# Designing a minibinder for an AraC effector-binding domain

The target is an AraC effector-binding domain-containing protein from Peronosporaceae.

Target sequence: MPEYDAVAAAAAEAATGPPKIKSVPEARVIGLRAIVPNYRAQKTLWAQVLAVSSAQGLAIAGPCFTIYYDQGSKEKDVDMEVCLPIAMDAQVKDEASLLDGMSVRLLPALPRVASAAHVGSYDELNLVYQKLYEWIATEALRPSEPVREVYLHMDSSDASEASFVTEIQQPVA

Starting binder: MFSEEQKKEMEEDLEFFEELLEKLFEKVFEKAEERIKEDGSEETKEEILEELEKRKEVAEKYKKVLIRILYFFSQ

Here is the predicted structure of the unmutated complex.
């Protein structure tokens, strides 16, 4: 049985139900934004941001997430940003200047987010995106900010037996 | 299961991380040497050793996170 923290456990339980509206608190992040060939190419962005943050000695302060800036899905040239939450008071030295597109910033709180959770592989995420955007249209909501793909359970010490838990967060108006 | 090509890509991504981290740590060590030249006290040396040990511990945690990310996006 996977060992989830309380947030991941709640999301995993909610994954079998409909999408919902929630708020998302502010987050201080070290992020790397780039145009990459395809969605899976984000692996190299993660390697870069994790190496820089590791060299800074920064603790990971929350679930990692990706921001997708394009409207709708794309087959190539994906504009994305991989984001690593860090502590609000973390001291970041000027080593981020080694990588174009990397920045440290405060992402403001999002008061109204359409949320859907997924337990399972990356390949199955398209079904969750379809479910979420169909629900958004049915509820007459409008996307207001770029969507976030939040990896709620990915860093367990029992990784070989753990299920991945992912939350899709679409801010709405 | 991962194909041999997928396994090779994961190994290359991990090697990239480790090589980048080594380059970044070279700068950390250079700054530590400058601090010792400016203040070679035992207090400063102890602070530097504590900082380096913390970063080693942090780096091991980051490597574990990266492995999970590589696994997720390689499926």
């Amino acid at each position: 049985m996977p060992e989830y923290d309380a947030v991941a456990a709640a999301a995993a339980e909610a994954a079998t139900g409909p999408p919902k509206i929630k708020s998302v608190p502010e987050a201080r992040v070290i992020g790397l934004r780039a145009i990459v060939p395809n969605y899976r190419a984000q692996k190299t962005l993660w390697a870069q941001v994790l190496a820089v943050s590791s060299a800074q000695g920064l603790a990971i302060a929350g679930p990692c997430f990706t921001i997708y800036y394009d409207q709708g899905s794309k087959e190539k040239d994906v504009d994305m940003e991989v984001c690593l939450p860090i502590a609000m008071d973390a001291q970041v030295k000027d080593e981020a200047s080694l990588l174009d597109g990397m920045s440290v910033r405060l992402l403001p709180a999002l008061p109204r987010v359409a949320s859907a959770a997924h337990v399972g592989s990356y390949d199955e995420l398209n079904l969750v995106y379809q479910k979420l955007y169909e629900w958004i249209a049915t509820e007459a909501l409008r996307p207001s900010e770029p969507v976030r793909e939040v990896y709620l359970h990915m860093d367990s010490s029992d990784a070989s037996e753990a299920s991945f838990v992912t939350e899709i967060q679409q801010p709405v108006a | 299961m991962f194909s041999e090509e997928q396994k090779k890509e994961m190994e290359e991504d991990l090697e990239f991380f480790e090589e980048l981290l080594e380059k970044l740590f070279e700068k950390v060590f250079e700054k530590a040497e400058e601090r010792i030249k400016e203040d070679g006290s035992e207090e400063t040396k102890e602070e530097i050793l504590e900082e380096l040990e913390k970063r080693k511990e942090v780096a091991e945690k980051y490597k574990k996170v990266l492995i999970r990310i590589l696994y997720f996006f390689s499926q």

Structures and binding outcomes alike come from a model's predictions for each variant, not from measurements.

Trial 1. The binder takes K27A, R68K and F73N, and computed binding goes down sharply. Position 27 has no steady contact either way. K68 still rests on the target's M154 but loses arginine's backbone hydrogen bond and its packing against A159 and F164. F73 lay against the target's Q42, K43, Y122 and Y151 and hydrogen-bonded through its backbone to R40, while the small, polar asparagine only grazes that area. Losing the ring is a plausible cause, though the changes are not separated. The starting design remains the current lead.

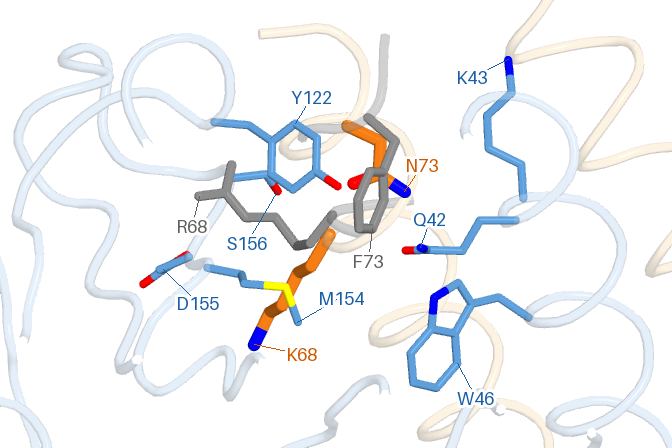
Binder changes F73N and R68K near the target's Q42, K43, Y122 and M154, with old side chains in gray, new ones in orange and target residues in blue. Each close-up shows one of several predicted models, with close polar atoms joined by dashes; some don't hold up in repeat predictions, and the text doesn't count them.

Trial 2. With R68S and S74D, computed binding holds steady. S68 keeps contact with the target's M154 and hydrogen-bonds to S156, while D74 forms salt bridges with the target's R40 and K43. Either the long arginine is dispensable or the new charge pairs make up for it. Neither change is kept.

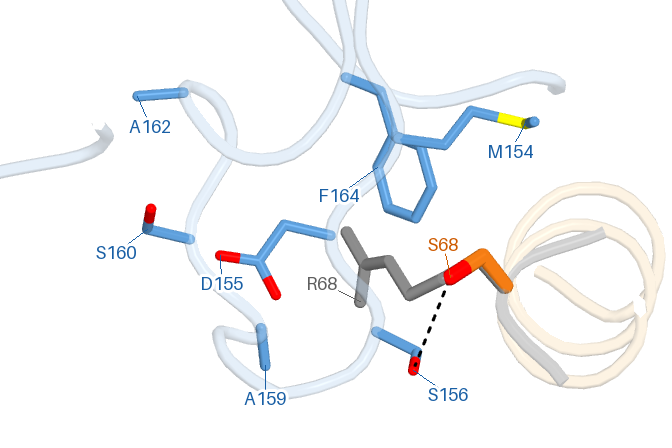
R68S beside the target's M154, S156, A159 and F164.

Trial 3. Computed binding goes down when F17A and L21M enter the binder's first helix. F17 covered A47, L50 and A51 on a target helix, whereas alanine just brushes A47. M21 keeps leucine's contact with the target's A51 but not with A55. Target alanines leave room for bulky partners, so thinner hydrophobic cover probably explains the drop. The current lead stays.

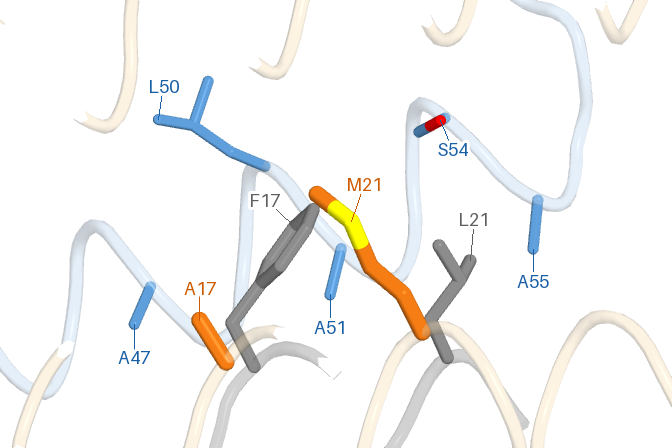
F17A and L21M facing the target's A47, L50, A51 and A55.

Trial 4. L20M comes with F73N, and computed binding goes down steeply. M20 preserves leucine's packing on the target's Q48 and A51 and adds L99. N73 packs only against the target's K43, and the backbone hydrogen bonds from binder positions 73 and 75 to R40 disappear. F73N is common to this large drop and the one in trial 1, making it the likeliest cause. Both changes are discarded.

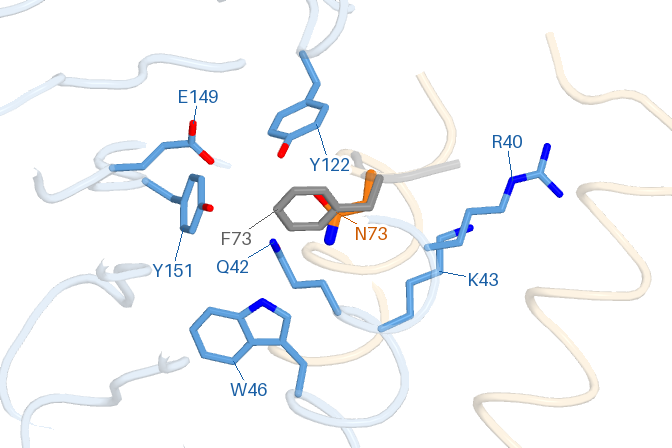
F73N among the target's R40, Q42, K43, Y122 and Y151.

Trial 5. K27R and I69F go in together, and computed binding goes up. Isoleucine at 69 touched the target's W46 and M154, and phenylalanine extends this to L50 and Y151. R27 only skims the target's S97. Better filling of a hydrophobic, partly aromatic patch is the more likely source of the gain, although neither change is tried alone. Both carry into the new current lead.

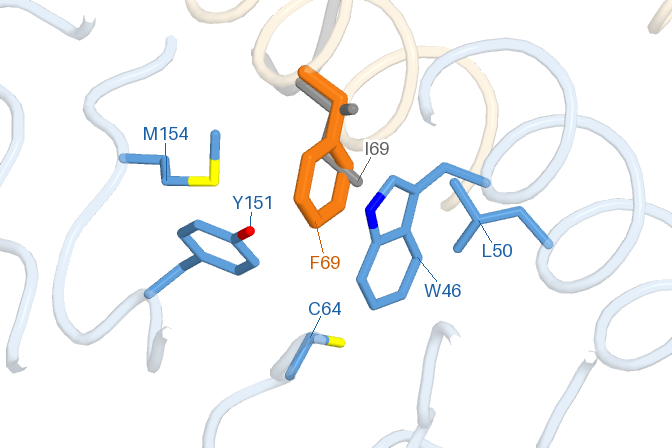
I69F beside the target's W46, L50, Y151 and M154.

Trial 6. After L20K and F69L, computed binding goes down by a wide margin. L69 retains the target's W46, Y151 and M154 but loses L50. K20 no longer packs on the target's Q48, and the binder's L21, L24 and F25 each give up a contact with the target's A51 or A55. A charge in this hydrophobic row may unseat the first helix, and the smaller residue at 69 may add to the cost. The current lead is unchanged.

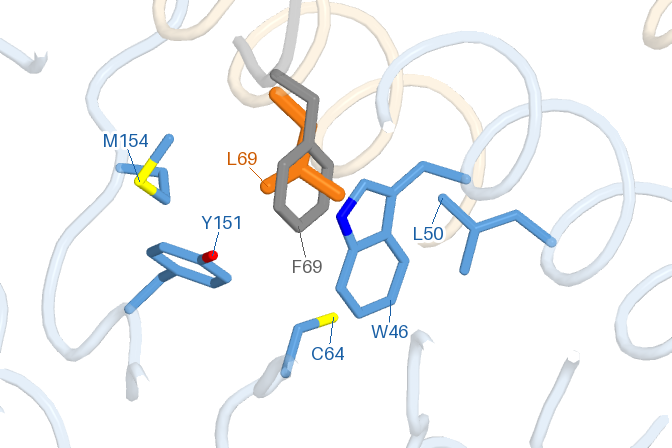
F69L near the target's W46, L50, Y151 and M154.

Trial 7. The changes are E9D, F17E and F73I, and computed binding goes down heavily. The shorter D9 loses the salt bridge to the target's K43. E17 lies against that lysine instead of covering A47, L50 and A51. I73 keeps the target's Q42 and Y122 but loses Y151 and the backbone bond to R40. The whole binder shifts, probably because both helices lose an anchoring ring at once. None of this is kept.

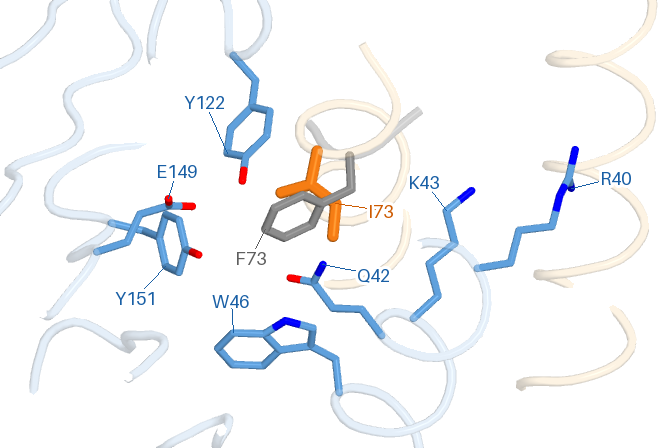
F73I with the target's R40, Q42, Y122 and Y151.

Trial 8. R55K, Y62N and R68D alter the second helix, and computed binding goes up. K55 gives up a hydrogen bond to the backbone of the target's A55 but no longer sits close to the positive K93. N62 trades tyrosine's broad packing for hydrogen bonds to the target's S53, S54 and L50 backbone. D68 hydrogen-bonds to both the side chain and backbone of the target's S156, despite the negative D155 nearby. Elsewhere, the binder's R27 gains a salt bridge to the target's D94. Short polar side chains seem to suit these serines, but the credit cannot be divided. All three changes join the current lead.

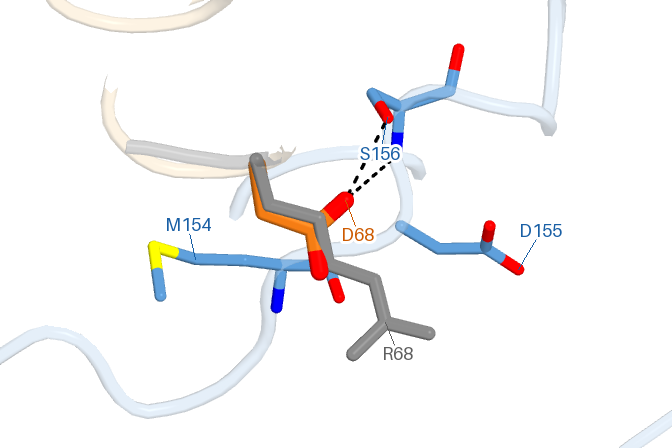
R68D next to the target's M154, D155 and S156.

Trial 9. D13N, R27M and V28E leave computed binding about where it was. N13 gives up a salt bridge to the target's K43, M27 gives up one to D94, and E28 settles against the target's A55. The two charge pairs appear to matter little, perhaps because water competes for such partners. The current lead stands.

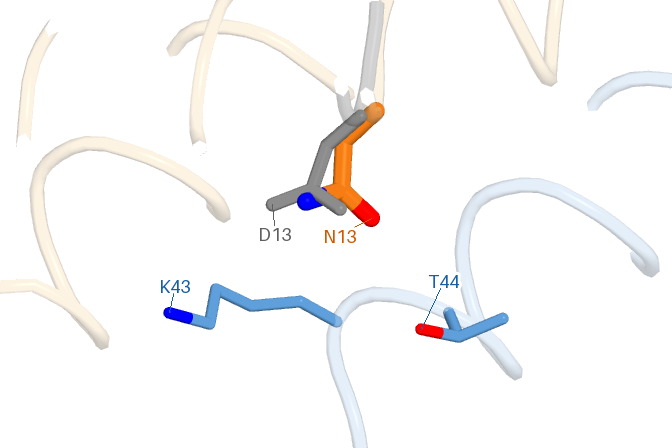
D13N near the target's K43 and T44.

Trial 10. Computed binding is essentially unchanged by N62H and L70I. Histidine keeps asparagine's hydrogen bonds to the target's S53, S54 and L50 backbone, adds one to the L58 backbone and packs on I60. I70 loses leucine's contact with the target's K43. Position 62 seems to accept either polar side chain, and neither change is adopted.

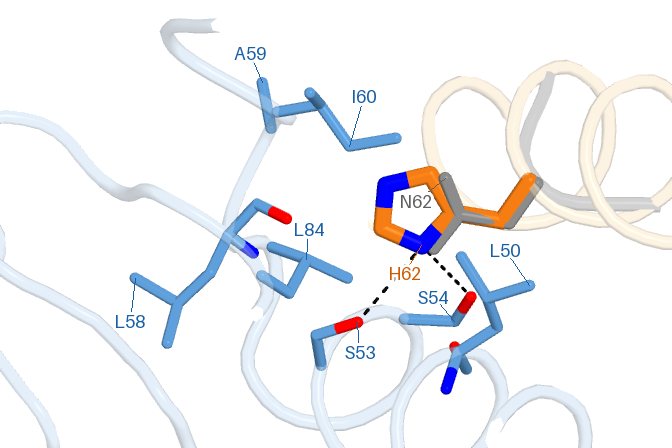
N62H among the target's L50, S53, S54, L58 and I60.

Trial 11. Next come K55R, L66F and Q75N, with no real movement in computed binding. R55 restores the hydrogen bond to the backbone of the target's A55, and F66 adds the target's W46 to its A47 and L50 contacts. N75 keeps the bond to the target's R40, which is made through the binder's backbone. That arginine can return suggests R55K was not the main gain in trial 8. The current lead stays.

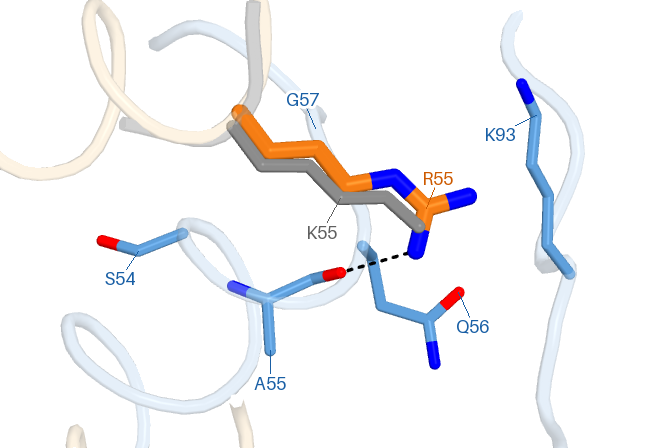
K55R near the target's A55, Q56, G57 and K93.

Trial 12. With D13I, D68N and F69M, computed binding stays level. I13 packs on the target's K43 without a salt bridge. N68 keeps the hydrogen bonds to the target's S156 and removes the like-charge pairing with D155, suggesting that hydrogen bonding matters more here than charge. M69 holds the target's W46 and M154 and swaps Y151 for C64, so a long, flexible hydrophobic chain can apparently stand in for the ring. Nothing is carried forward.

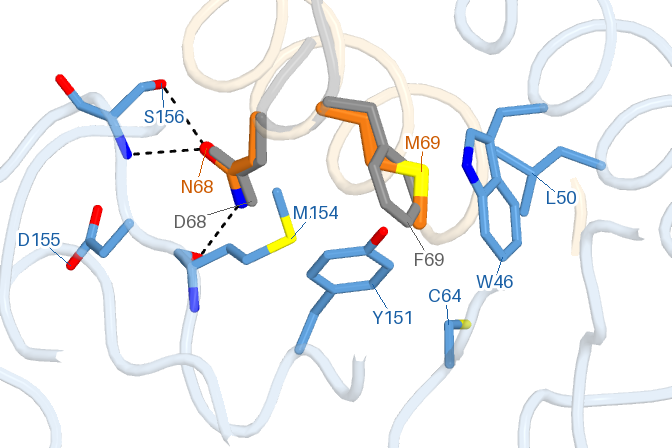
D68N and F69M with the target's W46, C64, Y151, M154, D155 and S156.

Trial 13. V65L, I67V and F73L make little difference to computed binding. L65 sits more loosely on the target's L50 and I60, and position 67 remains at the fringe of the interface. L73 loses the target's Y151 but packs on Q42, K43 and Y122 and, unlike asparagine or isoleucine, preserves the backbone bond to R40. The site seems to need a well-fitting hydrophobic group, not necessarily a ring. The current lead is retained.

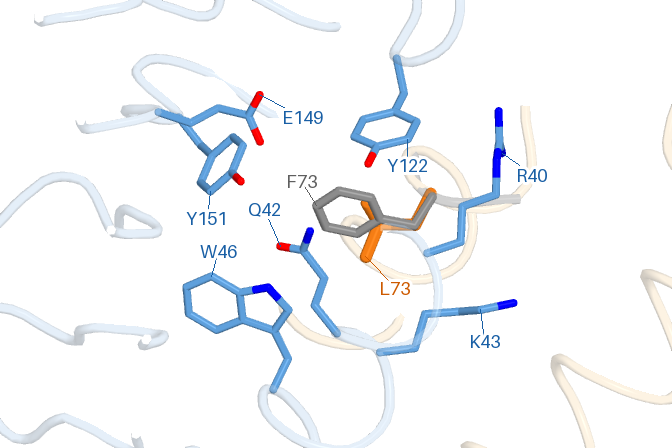
F73L among the target's R40, Q42, K43, Y122 and Y151.

Trial 14. The binder receives V58I, F69M and Y71I, and computed binding is about the same. I58 covers the target's S54, G57, L58 and A59 just as valine did, and I71 matches tyrosine's contacts with the target's S156 and F164. M69 packs as in trial 12. The swaps largely preserve the contact surface, which fits the result, and none is kept.

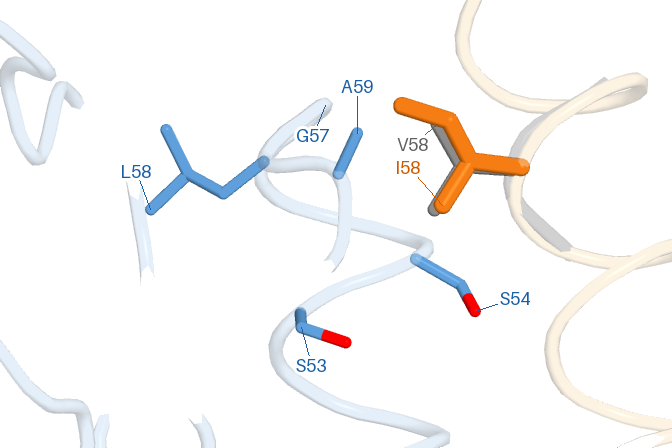
V58I against the target's S54, G57, L58 and A59.

Trial 15. Under D13E, F25L and S74L, computed binding barely moves. E13 exchanges the salt bridge to the target's K43 for a hydrogen bond to T44 and wider packing. L25 touches the target's A55 as phenylalanine did, and L74 leans on its K43. These added contacts bring no net predicted benefit, so the current lead remains.

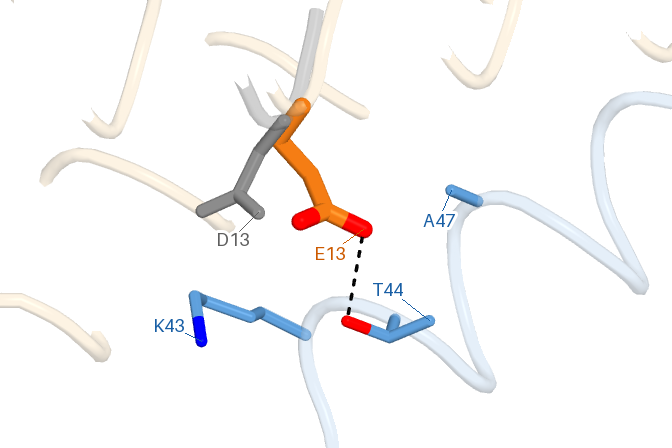
D13E beside the target's K43, T44 and A47.

Trial 16. R27H, I67Y and Y71H leave computed binding much as before. H27 turns the salt bridge with the target's D94 into a hydrogen bond, Y67 scarcely reaches the target's S156, and H71 keeps S156 but loses F164. These positions appear tolerant, and the changes are not taken up.

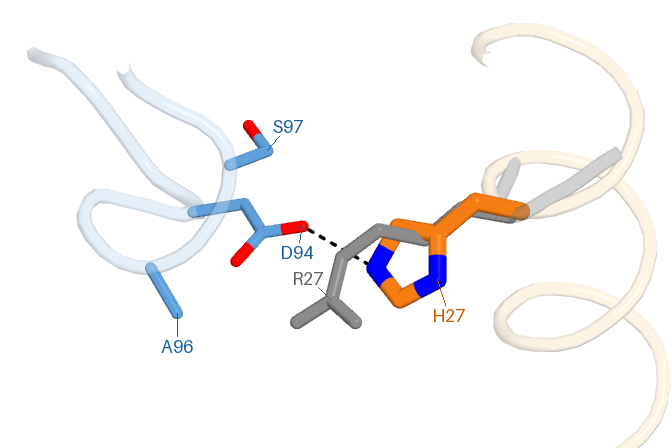
R27H near the target's D94, A96 and S97.

The best design overall is the one from trial 8, carrying K27R, R55K, Y62N, R68D and I69F. Its computed binding is far above that of the starting design, and its interface is predicted with confidence.

Final binder: MFSEEQKKEMEEDLEFFEELLEKLFERVFEKAEERIKEDGSEETKEEILEELEKKKEVAEKNKKVLIDFLYFFSQ

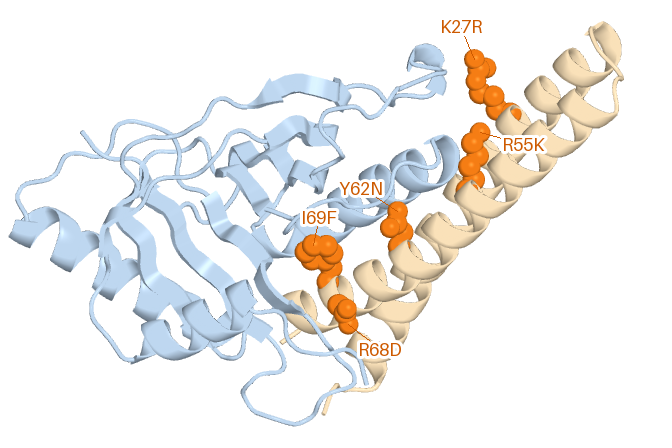
The final complex, with the target in pale blue, the binder in pale orange and the side chains that differ from the start as orange spheres.

For this target, the predictions favor hydrophobic cover in two places. The binder's F16, F17, L20, L21 and L24 lie along the target helix from A47 to A55. On the second helix, binder positions 69, 72 and 73 meet the patch formed by the target's W46, Y122, Y151, M154 and F164. Phenylalanine or methionine suits 69, and phenylalanine or leucine suits 73, whose backbone bonds to the target's R40. F16, L24 and F72 are never varied, so their importance is inferred from contacts alone.

Between and beside these patches, the predictions favor hydrogen-bonding side chains: asparagine or histidine at binder position 62 for the target's S53 and S54, and aspartate or asparagine at 68 for its S156. The salt bridges from binder positions 13 and 27 look optional. The changes to avoid, each seen only alongside others, are a small or charged residue at 17, lysine at 20, and asparagine at 73, with leucine at 69 and isoleucine at 73 also under suspicion.